# Mutating a nanobody against the chaperone TorD

The surface this nanobody covered on TorD, a molecular chaperone from Tropicimonas, was a mostly helical patch near the start of the target chain. It mixed leucines and aromatic residues with polar and acidic side chains, and a short loop ran along one edge. All structures and effects on binding here were computed, and none was measured.

Target sequence: MTVSTEDRQQIDRWLAGLFLGEVDREAIDLYRGADGAALLDQLAALPSLAPLVAALRETVCTDQDPDSLRLDLAAAYGKLFLTGGPRAVPLFASAYLSERGLLMQEPARQSAVVLSQLDMSPPPGFREPLDHIGIELNILAELAGGRGDAGLTEASYLRDHLLTWVPTLAALCARLAPIPLYRELGPATLAWLRAVETQLAVAA

Starting nanobody: EVQLQASGGGLVQAGGSLRLSCAASRSISGFIIMGWYRQAPGKQRELVASILLSGKTYYPDSVKGRFAISRDNAENTVYLQMNSLKPEDTAVYYCNTWADGRTRFWGQGTQVTVSS

Co-folded model of the target and the binder:
Amino acid sequence: MTVSTEDRQQIDRWLAGLFLGEVDREAIDLYRGADGAALLDQLAALPSLAPLVAALRETVCTDQDPDSLRLDLAAAYGKLFLTGGPRAVPLFASAYLSERGLLMQEPARQSAVVLSQLDMSPPPGFREPLDHIGIELNILAELAGGRGDAGLTEASYLRDHLLTWVPTLAALCARLAPIPLYRELGPATLAWLRAVETQLAVAA
Amino acid sequence: EVQLQASGGGLVQAGGSLRLSCAASRSISGFIIMGWYRQAPGKQRELVASILLSGKTYYPDSVKGRFAISRDNAENTVYLQMNSLKPEDTAVYYCNTWADGRTRFWGQGTQVTVSS
């Protein structure tokens, strides 16, 4: 299925948002509302994202009190993505690339260069390494919109900066995540990135 | 951070038309959802139109066929065309965006009053 530039940007930013922080009360209210439902219906039409949409609905679109749900989701996010330990899933590339310490800092440095080249900044108050998957997905969205150049394209960035480590992140989410939303988030992101890779290769 | 400025409200007779504008402080080309909500006195705020980044639109039955949302990326503006206005459409109208997949931004309201 061919996905438009605008849809690729939307999907990249949506996935980035799910990684960049907890599903908060505003997001719960949006997903339970009519405009959020319309977004989820659109996303579910894509085979790569349908399992994630189903898991998100199962997790969020329930009768549970939204303040209670927010606390449960915050606890799940923090336990899975923010705490170290045997059941944690790091959200930045350098944690996965088996390089020496100097080389493990290279992905964050590369992200800083790309952000500068694209005249982008991380969100205000962002304290995590710049090779965080949410930052990389936002970069990919801008490149899908045509902001790159011959040396920095959606296709090259996807290959060189995401597909090098997202498969491992996806496998960890599938095995370790305690709730359906985060269990499907990594696998769906990987499936999405591979669908984009295939589309871009055919168009070349 | 996104600031939204809604305008175009006013007094109109039943059957008339108004066009609301919502100008954003930065590019809207990547905004995931842009929407218009309204709140009448004593009522809950309700969605009246939304447009996804893909261009897909949604309208509740109460306004379907009468209201049309559109976006102009070059002007960083989202519009709500309101036709065949009824006294029941009297409310403060707010624009809203979910720009980055995490944060919801609201504009200041603009009053629409439809006289019978």

Numbering is sequential along each chain rather than by an antibody scheme. In the starting model, the binder's CDR1 lay against target Gln10, Trp14 and Leu39, its CDR2 against target Ala38 and Gln42, and its CDR3 stretched from target Leu30 to the loop at Gly21. Every mutation was in the binder, and each mutant was built on and compared with the best design so far.

## Ile33→Leu + Arg102→Ile

For Ile33→Leu + Arg102→Ile, binding was expected to be far weaker than for the starting design. Ile33 in CDR1 had rested on target Leu30, Asp35 and Leu39, while Arg102 in CDR3 had hydrogen-bonded to the backbone of target Gly21 and Glu22. An isoleucine side chain cannot make those bonds, but without a reliable model of the complex, the cause stayed uncertain.

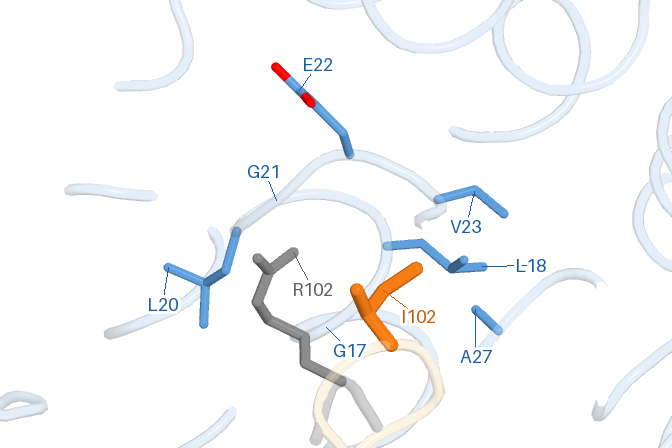
Arg102→Ile near target Gly17, Gly21 and Glu22, with the old side chain gray, the new one orange and target residues blue. Each close-up shows one of several predicted models, with close polar atoms joined by dashes; the discussion ignores those that don't recur across predictions.

## Gly30→Asn + Tyr58→His

Carrying Gly30→Asn + Tyr58→His, the binder formed a weaker predicted interaction than the starting design. Asn30 in CDR1 hydrogen-bonded to target Arg13, which glycine had only grazed. In CDR2, however, the smaller, more polar His58 gave up most of tyrosine's contact with target Ala34, and binder Trp98 left target Trp14. The lost packing may have outweighed the new bond.

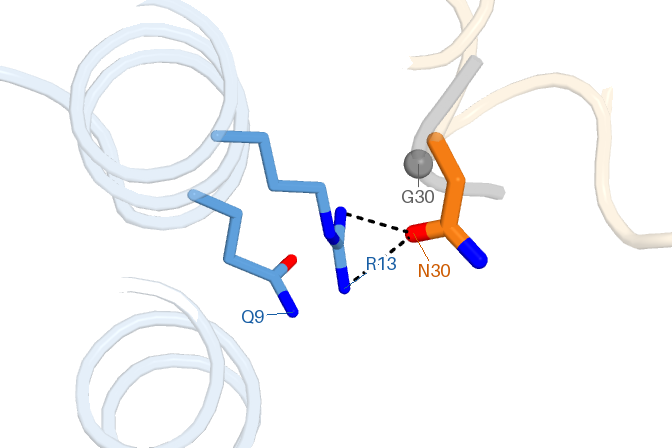
Gly30→Asn beside target Gln9 and Arg13.

## Ile32→Gly + Leu53→Phe

Under Ile32→Gly + Leu53→Phe, predicted affinity went down. Ile32 in CDR1 had nestled among target Gln10, Trp14 and Leu39, and glycine left that space nearly empty. Phe53 in CDR2 kept leucine's contact with target Gln10 and added Asp7, Leu39 and Gln42. The broader reach of the ring apparently did not make up for the missing hydrophobic side chain.

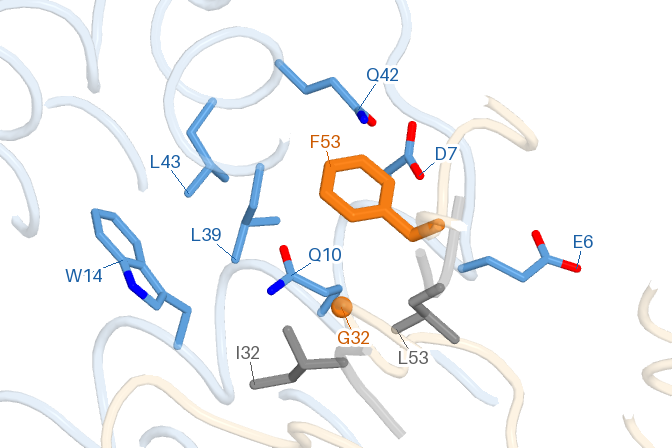
Ile32→Gly + Leu53→Phe among target Asp7, Gln10, Trp14, Leu39 and Gln42.

## Ser50→Arg + Arg102→Ser

The Ser50→Arg + Arg102→Ser mutant was predicted to bind far less tightly than the starting design. Ser50 in CDR2 had sat at the fringe of target Asp35. Arginine could in principle pair with that acid but needs much more room, while Ser102 offered little reach toward the target loop. No dependable pose emerged to separate these possibilities.

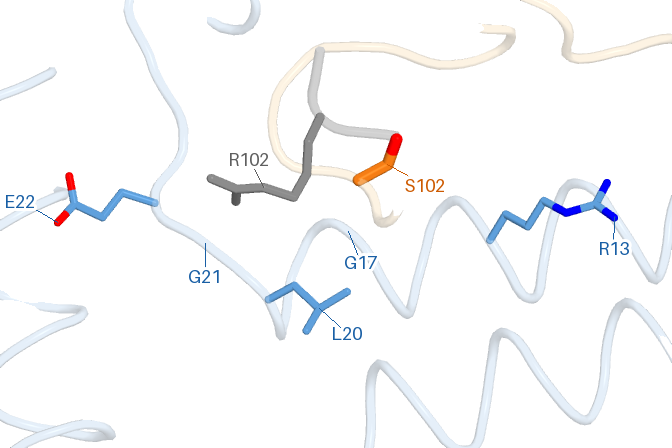
Arg102→Ser near target Gly17, Leu20, Gly21 and Glu22.

## Ile32→Asn + Trp98→Arg

With Ile32→Asn + Trp98→Arg, the expectation was much weaker binding. Trp98 in CDR3 had covered target Trp14, Leu30, Tyr31 and Leu39, sharing part of that patch with binder Ile32. The mutant could not be placed with confidence. Putting a polar and a charged group against so greasy a surface was plausibly costly, though neither was tried alone.

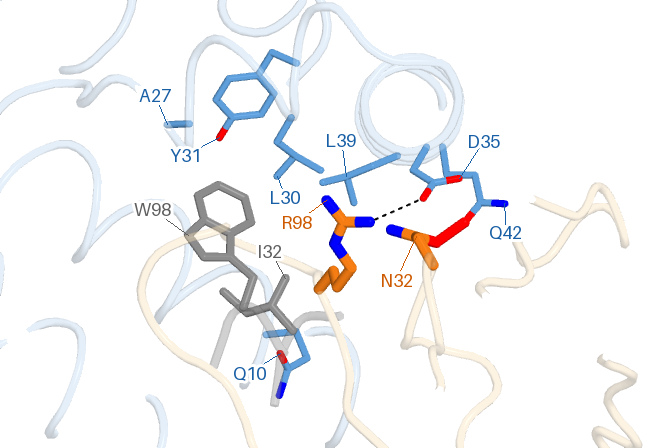
Ile32→Asn + Trp98→Arg with target Gln10, Leu30, Tyr31 and Leu39.

## Ile33→Leu

With Ile33→Leu alone, the modelled interaction was weaker than the starting design's. Leucine is as hydrophobic as isoleucine but branches farther from the backbone, which may have altered the fit against target Leu30, Asp35 and Leu39 in this background. The pose was too uncertain to tell. The drop was smaller than when Arg102→Ile came along, suggesting that mutation had added to the cost.

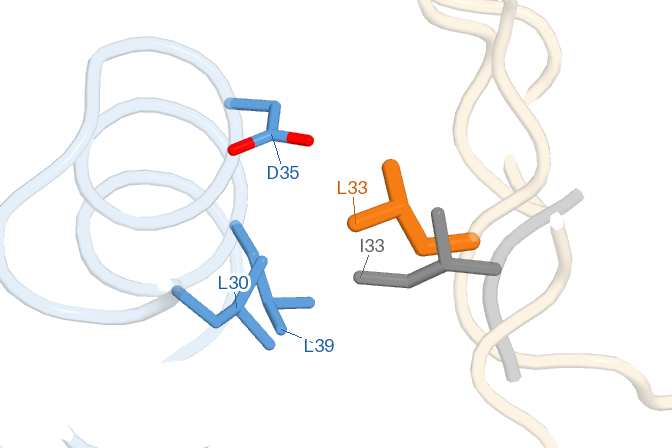
Ile33→Leu next to target Leu30, Asp35 and Leu39.

## Ile33→Arg

Under Ile33→Arg, computed affinity fell sharply, and again no trustworthy pose was found. Target Asp35 offered a possible charge partner, but the binder's isoleucine had also lain against target Leu30 and Leu39. A long, charged side chain was probably hard to accommodate beside those leucines.

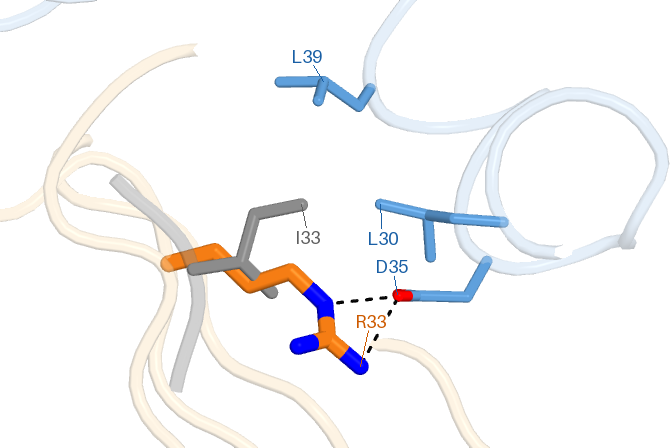
Ile33→Arg with target Leu30, Asp35 and Leu39.

## Phe31→His + Leu52→Ile

The Phe31→His + Leu52→Ile mutant was predicted to bind far more tightly than the starting design, and became the best design so far. Phe31 in CDR1 had made no stable contact, whereas His31 hydrogen-bonded through its backbone to target Gln10. Ile52 in CDR2 retained leucine's contacts with target Ala38 and Gln42.

Nearby, binder Ser54 switched its hydrogen bonding from target Gln42 to Asp7, and binder Lys56 settled against target Gln42. This suggested that the loops had reseated, though neither mutation could be credited alone.

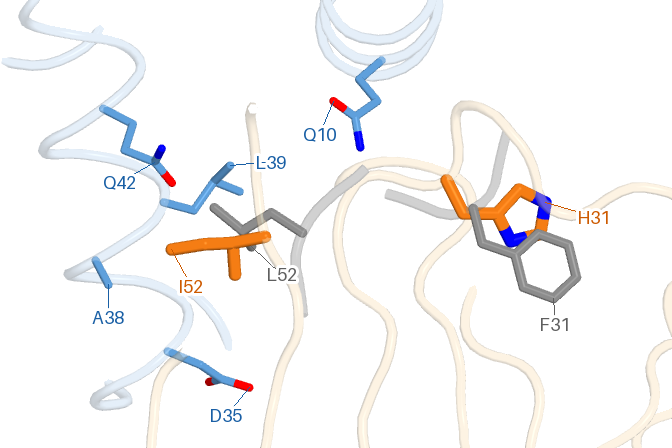
Phe31→His + Leu52→Ile near target Gln10, Ala38, Leu39 and Gln42.

## Ile33→Leu + Ser54→Gly

For Ile33→Leu + Ser54→Gly, binding was expected to be stronger than for the best design so far, and both mutations were kept. Leu33 touched target Asp35 but lost the neighbouring leucines. Gly54 in CDR2 gave up serine's side-chain bond to target Asp7 while preserving the backbone one, and binder Leu53 reached target Ile11.

Glycine may have let the loop settle closer. Since Ile33→Leu had hurt the prediction on its own, either its effect depended on the background or Ser54→Gly outweighed it.

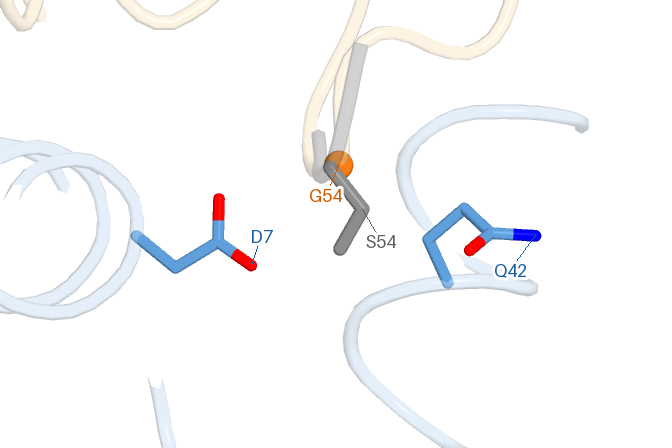
Ser54→Gly beside target Asp7 and Gln42.

## Ile52→Lys

Carrying Ile52→Lys, the binder made a weaker predicted interaction than the best design so far. Ile52 by then rested on target Ala38 and Leu39. Lysine kept both and extended to target Gln42, but binder Leu53 lost target Leu43. A flexible, charged side chain probably suited this nonpolar spot less well than a compact hydrophobe.

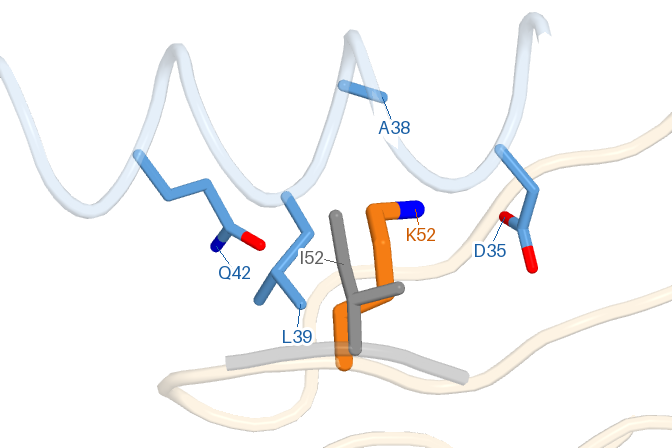
Ile52→Lys against target Ala38, Leu39 and Gln42.

## Ile32→Met + Ile52→Ala

Under Ile32→Met + Ile52→Ala, modelled affinity dropped. Met32 preserved the contacts with target Gln10, Trp14 and Leu39, but Ala52 lost target Ala38 and only brushed Leu39 and Gln42. Binder Ser50 also lost a hydrogen bond it had acquired with target Asp35. Underfilling position 52 seemed the likelier cause, although methionine's flexibility could have contributed.

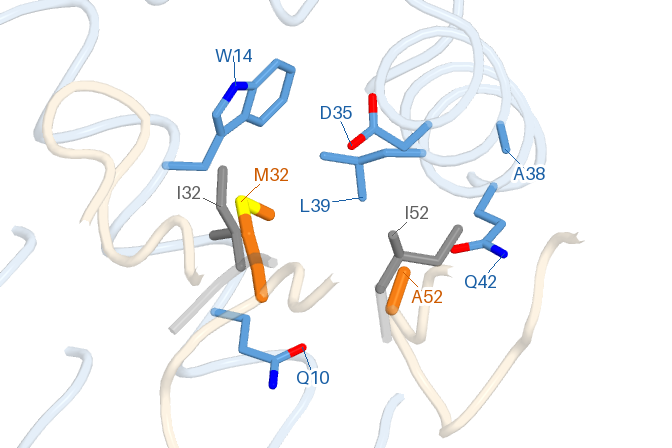
Ile32→Met + Ile52→Ala among target Gln10, Trp14, Ala38 and Leu39.

## Asp100→Glu + Gly101→Tyr

The Asp100→Glu + Gly101→Tyr mutant was predicted to bind about as well as the best design so far, and was not kept. In CDR3, Asp100 had lain on target Arg13 and Gly17, whereas Glu100 scarcely reached Arg13. Where glycine had made only glancing contacts, Tyr101 met target Leu20, Pro122, Pro123 and Asn138 and hydrogen-bonded to the backbone of target Ser121. Gains and losses may have cancelled.

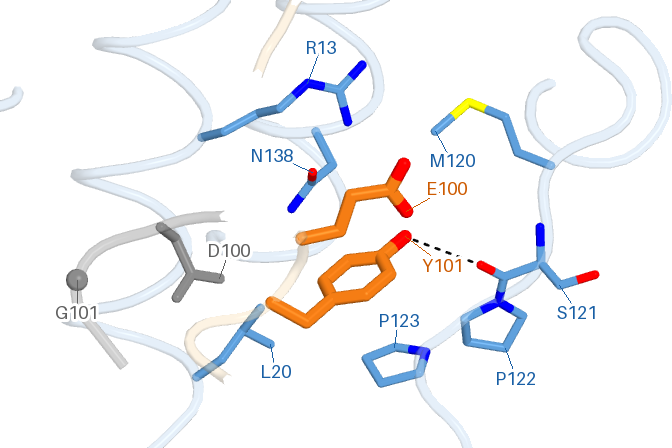
Asp100→Glu + Gly101→Tyr near target Arg13, Leu20, Ser121 and Pro123, with the old binder superimposed on the new pose.

## Ile52→Trp

For Ile52→Trp, binding was expected to be far weaker than for the best design so far. Tryptophan still touched target Ala38 and Leu39 and added Gln42, while binder Trp98 shifted from target Glu26 toward Tyr31. These contacts did not account for so large a fall, but the bulky ring may have fitted poorly against the helix.

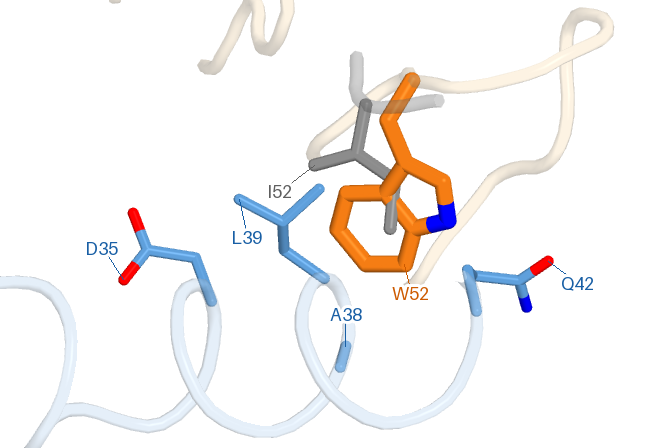
Ile52→Trp against target Ala38, Leu39 and Gln42.

## His31→Pro + Gly101→Phe

With His31→Pro + Gly101→Phe, the computed interaction was much weaker. Pro31 retained the backbone bond to target Gln10, and Phe101 reached target Leu20, Pro123, Ile135 and Asn138. Elsewhere, binder Ser50 and Gly54 lost their hydrogen bonds to target Asp35 and Asp7. Proline's rigidity may have disturbed the fit, or phenylalanine may have missed the hydroxyl that tyrosine offered.

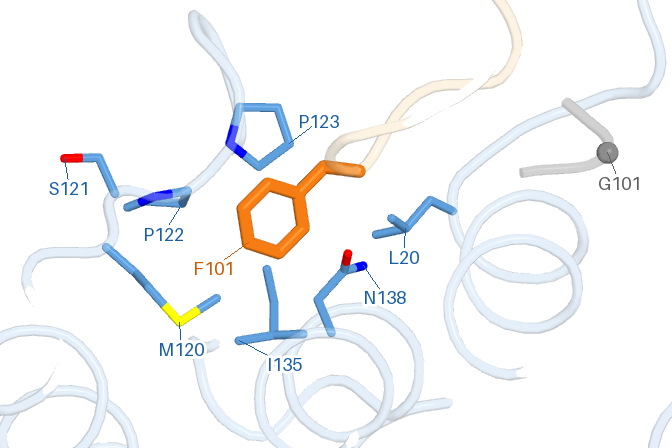
Gly101→Phe near target Leu20, Pro123, Ile135 and Asn138, with the old binder overlaid on the new pose.

## Tyr58→Ile

Under Tyr58→Ile, predicted affinity went up, giving a new best design so far. The side chain moved from target Ala34 to Ala38, binder Leu33 gained target Leu30, and the backbones of binder Ser29 and Leu53 bonded to target Gln10 and Gln42 respectively. A compact aliphatic group probably sat better against these alanines than a ring, which was also consistent with the earlier histidine mutant.

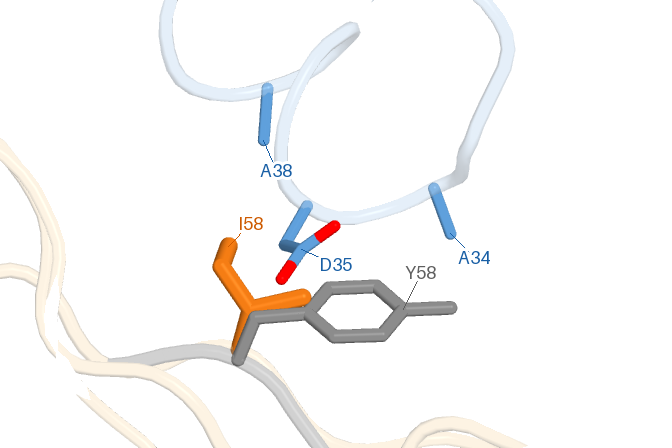
Tyr58→Ile alongside target Ala34, Asp35 and Ala38.

## Ala99→Val + Arg102→Ile

The Ala99→Val + Arg102→Ile mutant was predicted to bind more tightly than the best design so far, and replaced it. Val99 in CDR3, like alanine, only skimmed target Arg13. Ile102 kept target Gly17 and Gly21 and traded Leu20 for Val23, while the backbone of binder Gly101 bonded to target Tyr31.

Arg102 had already lost its original hydrogen bonds, so replacing it may have cost less than in the starting design. Valine's share of the gain remained unknown.

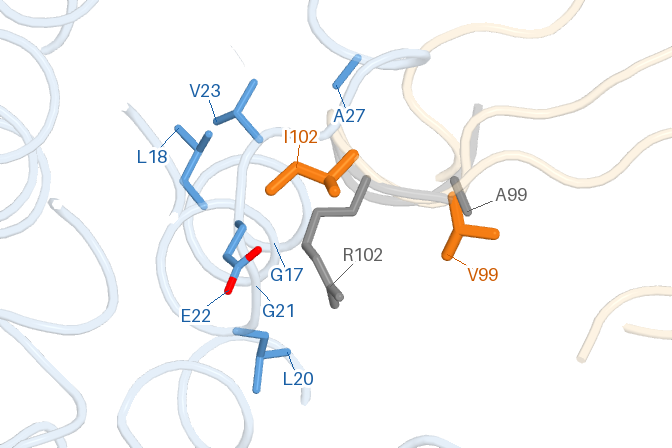
Ala99→Val + Arg102→Ile, with target Gly17, Gly21 and Val23 nearby.

## Ser50→Asp + Asp100→Met

For Ser50→Asp + Asp100→Met, binding was expected to be far weaker than for the best design so far. Asp50 replaced serine's hydrogen bond to target Asp35 with a close approach of like charges. Met100 left target Arg13 and spread over Trp14, Leu18, Val23 and Tyr31, while binder Ile102 lost target Gly17. Repulsion was the most obvious suspect, but methionine may also have displaced CDR3.

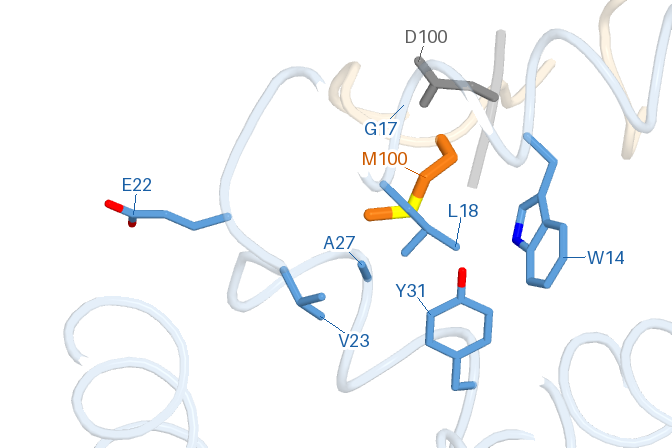
Asp100→Met among target Trp14, Gly17, Leu18, Val23 and Tyr31.

## The resulting design and what the predictions favored

The best design overall carried Phe31→His + Ile33→Leu + Leu52→Ile + Ser54→Gly + Tyr58→Ile + Ala99→Val + Arg102→Ile. It had a confidently modelled interface and was predicted to bind far better than the start.

Final nanobody: EVQLQASGGGLVQAGGSLRLSCAASRSISGHILMGWYRQAPGKQRELVASIILGGKTIYPDSVKGRFAISRDNAENTVYLQMNSLKPEDTAVYYCNTWVDGITRFWGQGTQVTVSS

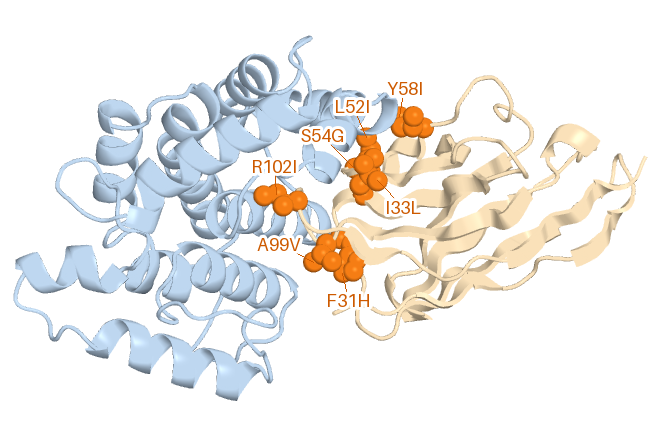
The whole final complex, with the target pale blue, the binder pale orange and the side chains that differ from the start as orange spheres.

The predictions favored medium-sized aliphatic side chains against the target's helices: binder Ile32 at target Trp14 and Leu39, Ile52 at target Ala38 and Leu39, Ile58 at target Ala38, and Leu53 at target Ile11 and Leu43. In CDR3, Trp98 covered target Ala27 and Leu30, and Ile102 suited the target loop, though only in the later background.

Polar contacts completed the modelled interface. Binder Ser50 supplied a small, neutral partner for target Asp35, and the backbones of binder His31, Gly54 and Gly101 bonded to target Gln10, Asp7 and Tyr31 respectively. Binder Arg71 and Arg104 paired with target Glu6 and Glu26, although neither arginine was varied.

The clearest things to avoid were arginine at binder position 33 and lysine or tryptophan at 52. Paired mutations also argued, less directly, against a charge at 50, arginine at 98, and glycine or asparagine at 32. Overall, the predictions favored a snug fit over larger side chains that merely touched more of the target.